# Minibinder variants against a Bacteroidota SRPBCC protein

The target was a ligand-binding SRPBCC domain-containing protein from Bacteroidota.

Target sequence: MKINISTQVQQDYLSVKEGFNENLFLKLSPPFPPVKLLRFDGSSKGDLVILELNFLFTRQKWVSEITAEQTNGNEFYFVDEGIELPFFLKKWKHKHRIIRKGKQSLIRDEIEYEGHFGITTLLLYPVLYLQFLYRKPIYKKIFRIK

Starting binder sequence: GLSPEERKDLELQVKYGQEAFQAALEVAQYKKEDPKKNRKKAEKAFERYAKYMHLLVDVMSKYYTDEEPEKAKERVKERGEKLFAQ

A model of the two together, with the target as the first chain:
Amino acid sequence: MKINISTQVQQDYLSVKEGFNENLFLKLSPPFPPVKLLRFDGSSKGDLVILELNFLFTRQKWVSEITAEQTNGNEFYFVDEGIELPFFLKKWKHKHRIIRKGKQSLIRDEIEYEGHFGITTLLLYPVLYLQFLYRKPIYKKIFRIK
Amino acid sequence: GLSPEERKDLELQVKYGQEAFQAALEVAQYKKEDPKKNRKKAEKAFERYAKYMHLLVDVMSKYYTDEEPEKAKERVKERGEKLFAQ
């Protein structure tokens, strides 16, 4: 199942790219489940991101690997793919895009996920949608013109 | 710094989001184990899922200038119709 969320921001795409760092990823954590960042190598191919998700009844580990990155005259993007996922997820792919829009940028979060069951996949969609929608006001605040 | 209202709203988002998520997993489990015998239990778990999803949307909507969070309420309704039709 796919989720795509776009956010217009006021800085140019290379300035936004420089802001895509560990501090940003900490700020983008949704309010639920609470997340602890255990490892953040960066956004280069082969880099790892390791999270601990604190569900009230259990803690789950999330390990993603950066599988692609590119910068060109029109965009910057990188792709993370889950290699160890919480028990309810089978597949996770997140393409992070920063698309040039003149002096401004469009940030896109492009998510492809699959639960272990079709029912899980269906019921998680509204939940995951809200979790990624949470990022929009944060992006707009961090990347506004001073 | 968060204001007292912002901190309370964050705590509510944590609570409502986790309750909705747990209820979603319960629906999936009941439907997988025995969809006919567990139908009433799955429906009850879905009602809890829908309740907490609505509460979560209401808290989130305070911090948005558009109706994007409200779209999740329609998706919840569509899922209920799909899962429990007939």
């Amino acid at each position: 199942m796919k989720i795509n969320i776009s956010t217009q921001v006021q800085q140019d795409y290379l300035s936004v790219k420089e802001g895509f760092n560990e501090n940003l990823f900490l700020k983008l954590s949704p309010p639920f489940p609470p997340v602890k960042l255990l490892r953040f190598d960066g956004s280069s191919k082969g880099d790892l991101v390791i999270l601990e998700l604190n569900f009230l009844f259990t803690r789950q580990k999330w390990v993603s690997e950066i599988t692609a990155e590119q910068t060109n005259g029109n965009e910057f993007y990188f792709v993370d793919e889950g290699i160890e996922l919480p028990f309810f997820l089978k597949k996770w792919k997140h393409k992070h895009r920063i698309i040039r829009k003149g002096k401004q940028s469009l940030i896109r979060d492009e998510i492809e996920y699959e639960g272990h069951f079709g029912i899980t996949t269906l019921l998680l969609y509204p939940v995951l949608y809200l979790q990624f929608l949470y990022r929009k006001p944060i992006y707009k605040k961090i990347f506004r013109i001073k | 710094g968060l204001s007292p209202e912002e901190r309370k709203d964050l705590e509510l988002q944590v609570k409502y989001g986790q309750e909705a998520f747990q209820a979603a997993l319960e629906v999936a489990q009941y439907k997988k184990e025995d969809p006919k015998k567990n139908r009433k239990k799955a429906e009850k778990a879905f009602e809890r899922y829908a309740k907490y999803m609505h509460l979560l949307v209401d808290v989130m909507s305070k911090y948005y200038t558009d109706e994007e969070p409200e779209k999740a309420k329609e998706r919840v309704k569509e899922r209920g119709e799909k899962l429990f039709a007939q």

All structures and binding effects described here came from computation, not from measurement.

## The binder's loop and third helix

The first variant combined Y64->F, A72->V and R75->L. In a binder loop, Y64 had hydrogen-bonded to the backbone of target L133 and Y134 and rested against L133 and P137. On helix 3, A72 had touched target L130, and R75 had lain across target Y125, P126 and Y129.

Computed binding went up sharply, and this variant became the parent sequence, the base for further swaps. F64 kept the contacts with target L133 and P137 without the hydrogen bonds. V72 reached target P126 and Y129 as well as L130, while L75 stayed against Y125 and P126. Nonpolar side chains probably suited this largely hydrophobic target helix, although no single swap could be given the credit.

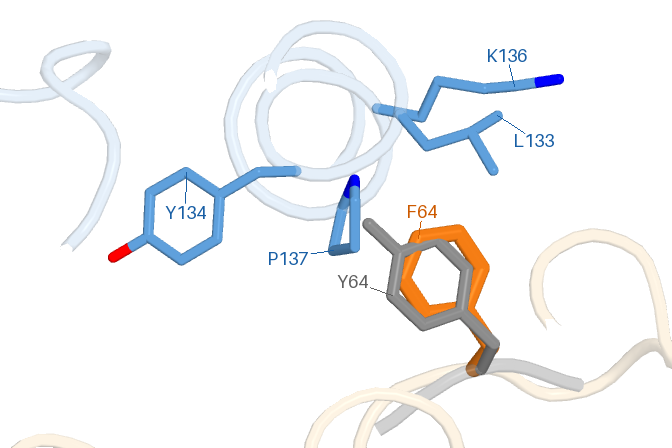
Y64->F is shown beside target L133, Y134, K136 and P137, with the old side chain in gray, the new one in orange and target residues in blue. In every panel, a dashed line is a polar contact in that particular model; the description keeps to bonds found in a majority of the models.

## The target's loops and the helix around Y129

Q13->F, Q18->R and E68->Q came next, together. On binder helix 1, Q13 had touched target P31, and Q18 had met target L56 and hydrogen-bonded to its backbone. On helix 3, E68 had lain against target L133 and formed a salt bridge with K136.

Predicted affinity decreased greatly, so the parent sequence stayed as it was. F13 still touched target P31, and R18 met F32 and L56 without the backbone bond. Q68 traded the salt bridge for hydrogen bonds to target Y129 and K136. Losing the charge pair or the backbone bond may have mattered, but the effects could not be separated.

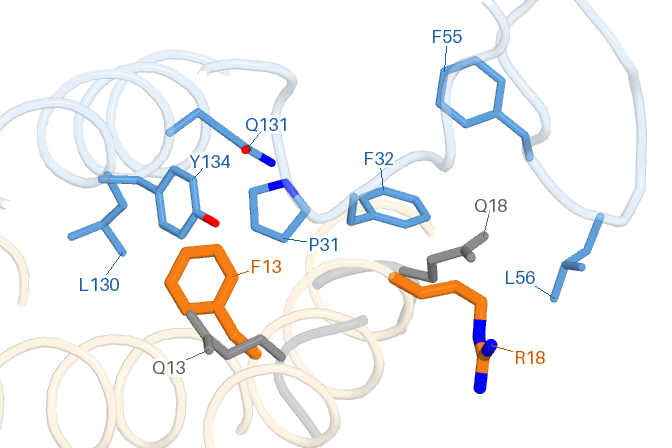
Q18->R and Q13->F appear with nearby target residues, including P31, F32, F55 and L56.

F21->A removed a ring from binder helix 1 that had nestled among target F55, F57, F88 and L124. By the score, the variant was far inferior. It could not be placed reliably on the target, so its contacts were unknown. In this parent sequence, a methyl group was probably too little to occupy the aromatic patch.

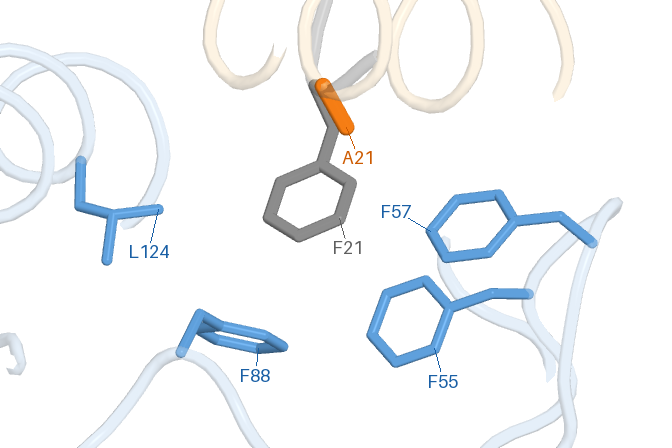
F21->A is overlaid on the parent's pose, with target F55, F57, F88 and L124.

On binder helix 3, L75->V shortened a side chain that had touched target Y125 and P126. Computed binding held about level, and leucine was retained. V75 touched only target Y125, while binder E68 gained a hydrogen bond to target Y129. The extra reach of leucine seemed dispensable.

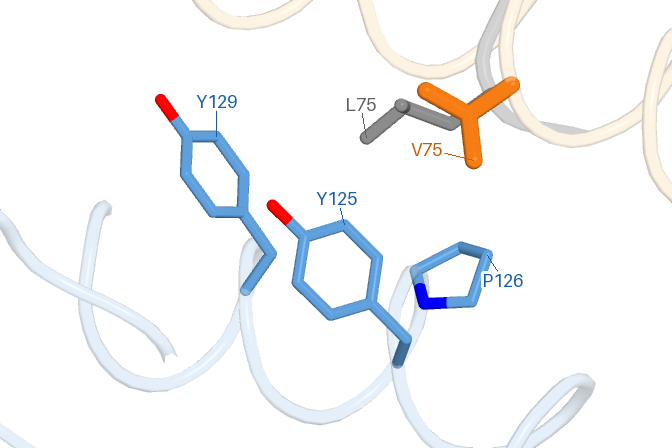
L75->V is drawn next to target Y125, P126 and Y129.

G17->N added a side chain on binder helix 1, where glycine had only grazed target F32. A large decrease in predicted affinity followed, and the swap was dropped. N17 pressed against target F32, while binder F21, A28 and L56 lost their respective contacts with target L124, I119 and F32. A polar amide may have been hard to accommodate so close to the aromatic ring.

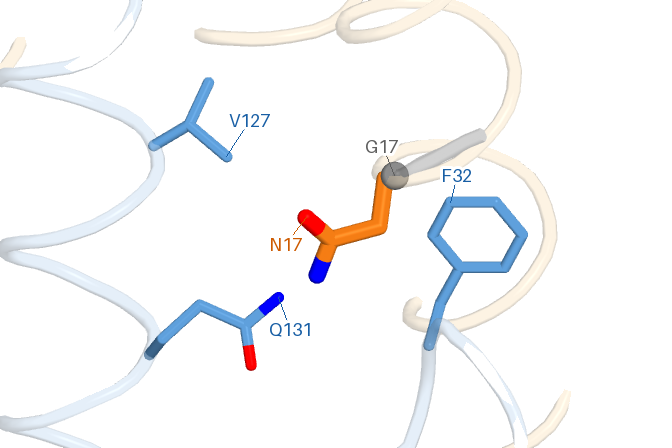
G17->N is shown with target F32, V127 and Q131.

## The target helix around L122

R79->V replaced an arginine on binder helix 3 that had hydrogen-bonded to the backbone of target L122 and lain against L122 and Y125. This variant was superior by the score and became the parent sequence.

V79 contacted target L122, L123 and P126. The interface also shifted elsewhere: binder F21 gained target F32 and F87 but lost L124, and binder Y49 gained target V127. A compact hydrophobic group probably fitted this leucine and proline surface better than a long, charged one. A hydrogen bond does not always repay the cost of taking a charge away from water.

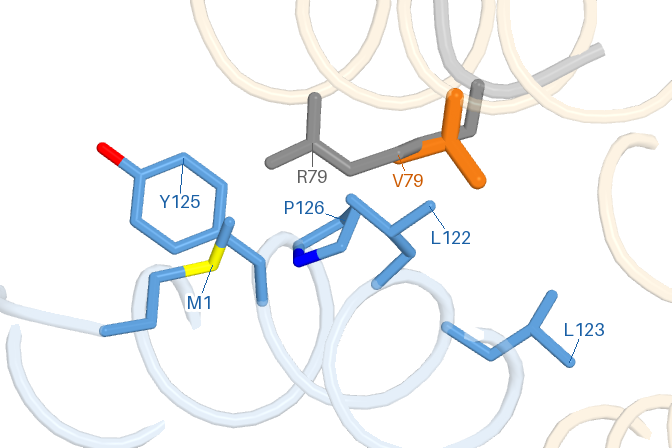
R79->V appears with target residues including L122, L123, Y125 and P126.

## Contacts with target P31, I119 and P126

L10->M altered a residue early in binder helix 1 that had rested on target P31. Predicted affinity was essentially unchanged, and the swap was not kept. Methionine made the same contact, suggesting that either nonpolar side chain could cover the proline.

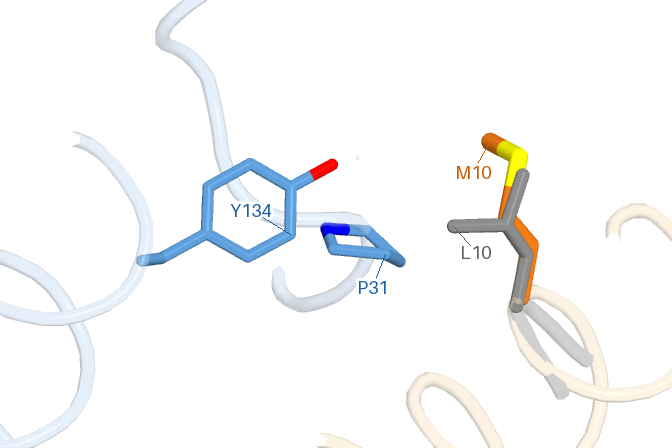
L10->M is drawn near target P31 and Y134.

Another variant carried A28->V, K31->M and Y63->D. On binder helix 1, A28 had only brushed target I119, T120 and L123, and K31 had leaned on I119. On helix 2, Y63 had made faint contact with target P137.

The score hardly separated this variant from the parent sequence, which remained in place. V28 still made only glancing contacts, M31 kept target I119, and D63 settled against P137, while binder A24 lost target L123. The swaps may each have mattered little, or their effects may have cancelled.

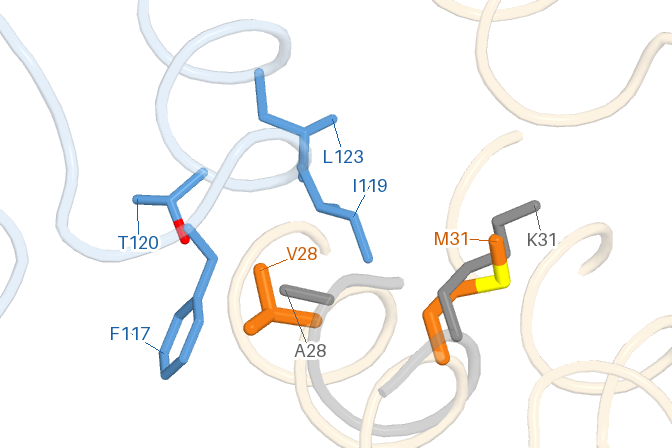
A28->V and K31->M are shown beside target F117, I119, T120 and L123.

V76->I enlarged a side chain on binder helix 3 that had sat against target P126. Computed binding stayed about the same, so valine remained. Isoleucine also touched only target P126, its extra carbon apparently finding no further surface to cover.

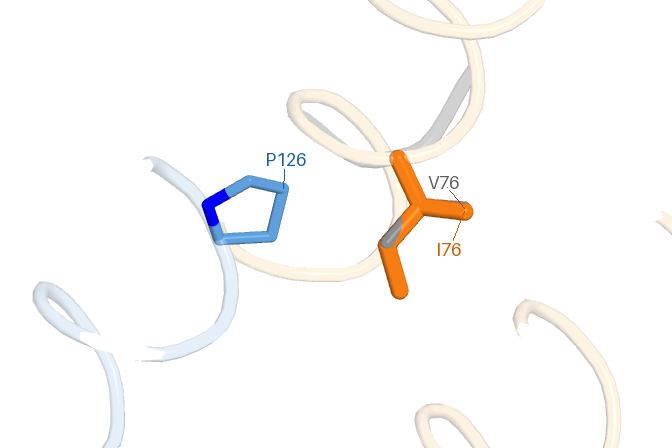
V76->I is pictured with target P126.

## The target's aromatic loops and the surface near P137

F21->I replaced the binder ring that now touched target F32, F55, F57, F87 and F88. There was no clear change in predicted affinity, and phenylalanine stayed. I21 met target F32, F55 and V127, while binder Q18 moved to target P33 and P34 and hydrogen-bonded to the backbone of N54. A sizeable aliphatic group seemed able to stand in for the ring, perhaps helped by that rearrangement.

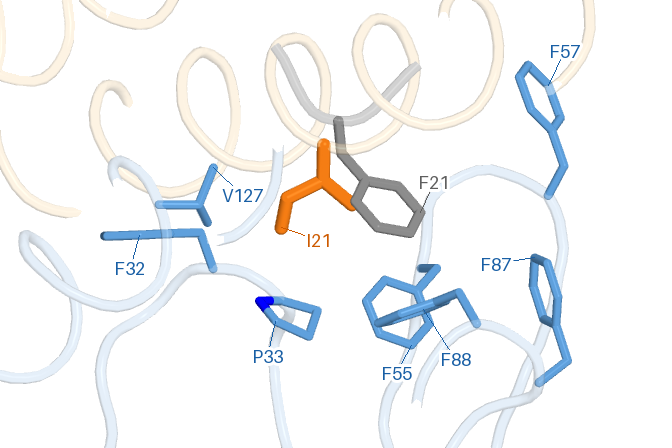
F21->I is shown among target F32, P33, F55, F57, F87, F88 and V127.

F21->A then appeared alongside A28->I and Y52->L. Binder F21 had occupied the same aromatic patch, A28 had skimmed target I119, T120 and L123, and Y52 on helix 2 had lacked any consistent target contact.

This variant was roughly equal by the score and was not carried forward. A21 touched target F32, F55 and L56, I28 made full contact with I119, T120 and L123, and L52 still had no steady partner. A large residue at binder position 21 was therefore not always required. Added packing from I28, or from the V79 now in the parent sequence, may have compensated, but neither explanation was isolated.

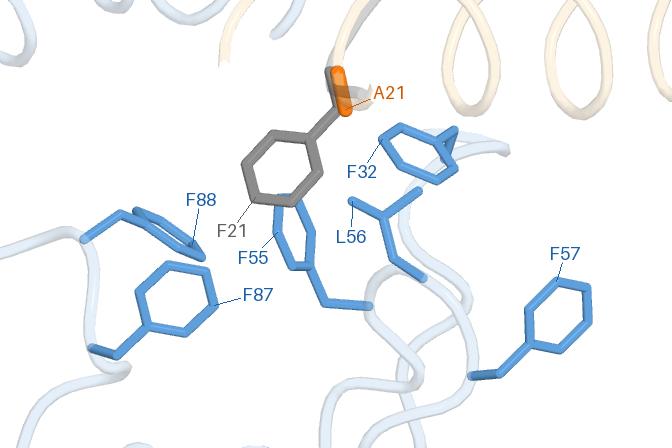
F21->A is drawn with target F32, F55, L56, F57, F87 and F88.

G17->D, Q18->K and F64->L were made together. Binder G17 had lightly touched target F32, Q18 had rested against that same ring, and F64 had spanned target L133, K136 and P137.

Computed binding went down, and the swaps were discarded. D17 lay against target F32, K18 met F32 and L56, and L64 retained only P137. Crowding a carboxylate against a nonpolar ring would fit the earlier result with asparagine, although the reduced coverage at binder position 64 could also have contributed.

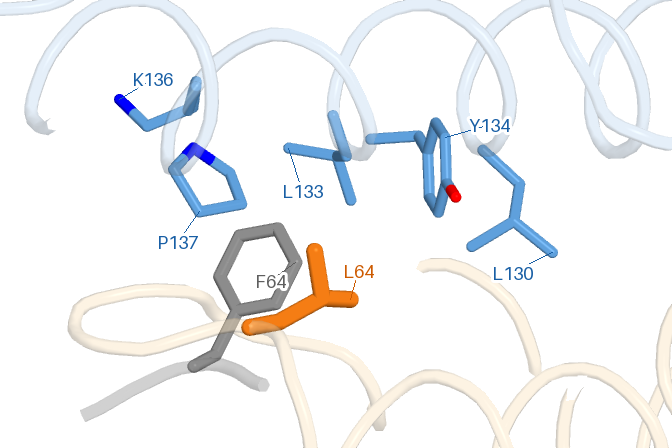
F64->L appears beside target L130, L133, Y134, K136 and P137.

Q18->R was then made alone, replacing the binder glutamine that had touched target F32. Predicted affinity scarcely moved, and the parent sequence was kept. R18 reached target L56 as well as F32. Arginine was thus tolerated here, which shifted suspicion for the earlier large drop toward Q13->F, E68->Q or the combination, though the parent sequence had changed in between.

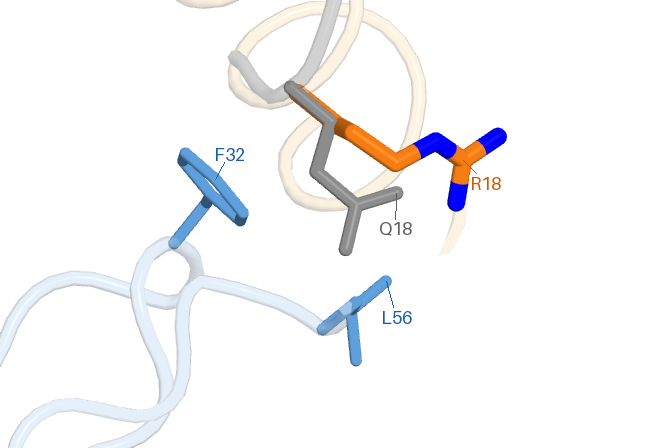
Q18->R is shown with target F32 and L56.

## Along the binder's first and second helices

L56->V trimmed a residue on binder helix 2 that had contacted target L130. The result was comparable by the score, and leucine stayed. Valine still reached target L130, which probably explained why the shortening was tolerated.

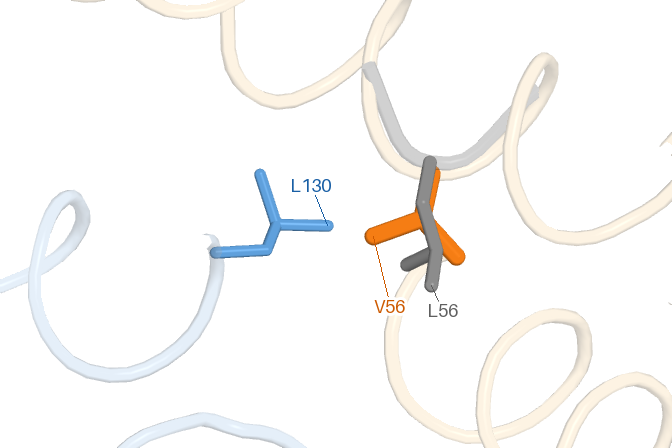
Binder swap L56->V is pictured beside target L130.

K32->I removed a charge late in binder helix 1, where lysine had lain against target F117. Computed binding remained much as before, and the swap was set aside. I32 touched both target F117 and I119. The contacts did not explain why this added hydrophobic packing brought no benefit.

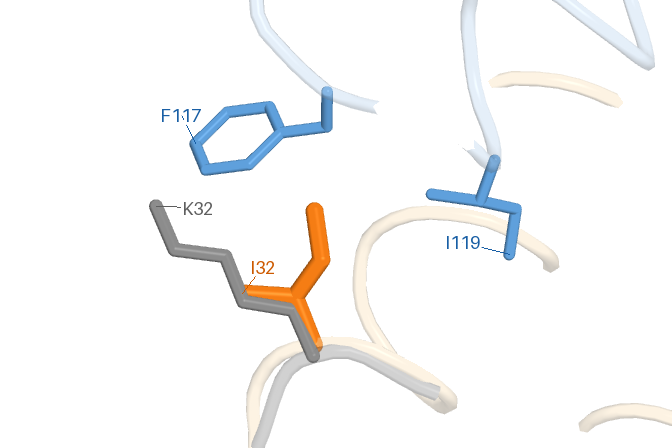
K32->I is drawn with target F117 and I119.

Q13->Y put a ring on binder helix 1 where glutamine had touched target P31. Predicted affinity neither increased nor decreased appreciably, so glutamine was retained. Y13 contacted target P31 and F32 and hydrogen-bonded to Q131, while binder V57 lost target L130, possibly offsetting the gains. The site evidently had room for a ring, making bulk there a less likely cause of the drop in the variant carrying Q13->F.

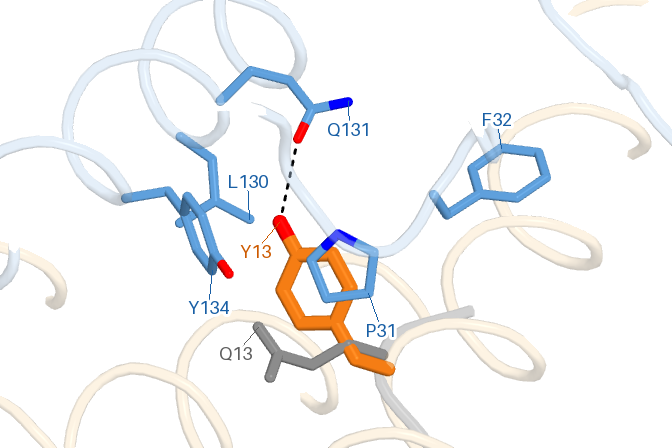
Q13->Y appears with target P31, F32, L130, Q131 and Y134.

K31->L replaced the lysine on binder helix 1 that had leaned on target I119. The variant about matched the parent sequence by the score and was not adopted. Leucine kept the same contact, as methionine had, so the hydrocarbon part of lysine may already have supplied what this site could use.

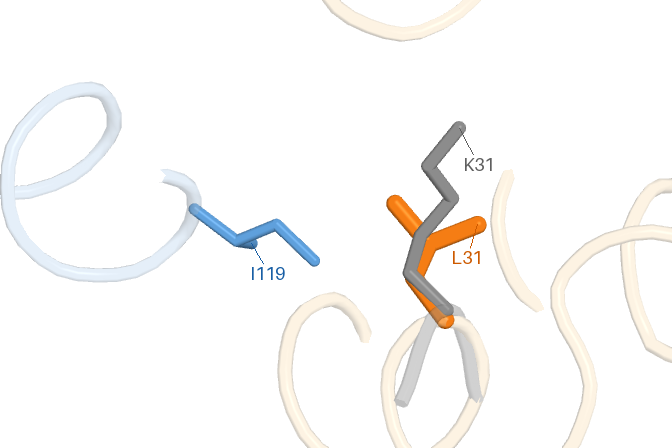
K31->L is shown next to target I119.

M53->I introduced a branched side chain on binder helix 2, where methionine had reached target P126 and V127. Computed binding was little affected, and methionine stayed. I53 only brushed target V127 and L130. Binder M60 gained target L133, while binder V79 lost target L123. The contacts gave no clear reason why the looser packing was tolerated.

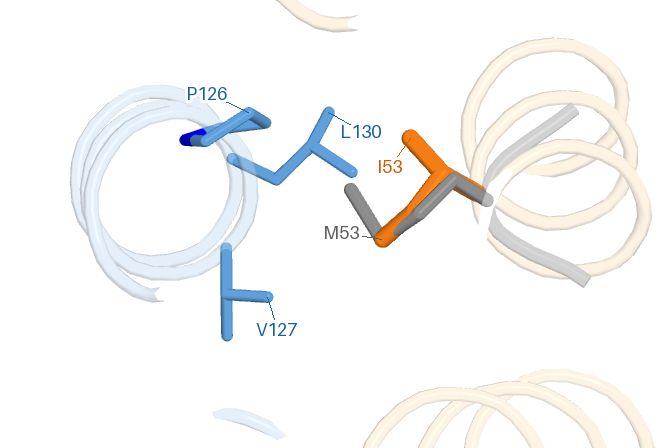
M53->I is drawn near target P126, V127 and L130.

## The whole interface

The best design carried Y64->F, A72->V, R75->L and R79->V. It was far superior to the start by the score, and its interface was predicted with confidence.

Final binder sequence: GLSPEERKDLELQVKYGQEAFQAALEVAQYKKEDPKKNRKKAEKAFERYAKYMHLLVDVMSKYFTDEEPEKVKELVKEVGEKLFAQ

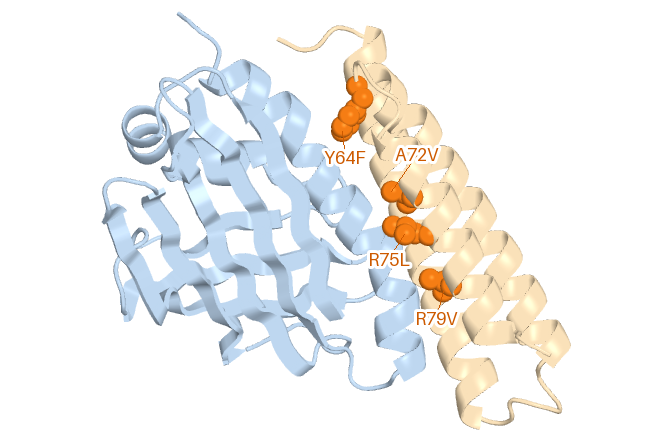
The final complex is shown with the target in pale blue, the binder in pale orange and the side chains that differ from the start as orange spheres.

The predictions favored nonpolar coverage of the target's helical surface from L122 to P137. The clearest evidence was for valine over arginine at binder position 79. Binder F64, V72 and L75 were favored as a group, with valine also acceptable at 75. Binder Y49, M53, L56, V57, M60 and V76 covered the same surface, and conservative swaps at 53, 56 and 76 made little difference.

At the target's aromatic loops, the predictions favored a substantial hydrophobic residue at binder position 21, either phenylalanine or isoleucine. Alanine was tolerated only in the company of other changes. The alternatives tried singly at binder positions 10, 13, 18, 31 and 32 brought no predicted gain.

The predictions argued against replacing binder G17 with asparagine and, less certainly, aspartate. Keeping the ring of F64 and the salt bridge from binder E68 to target K136 also looked prudent, although both inferences rested on variants with several swaps.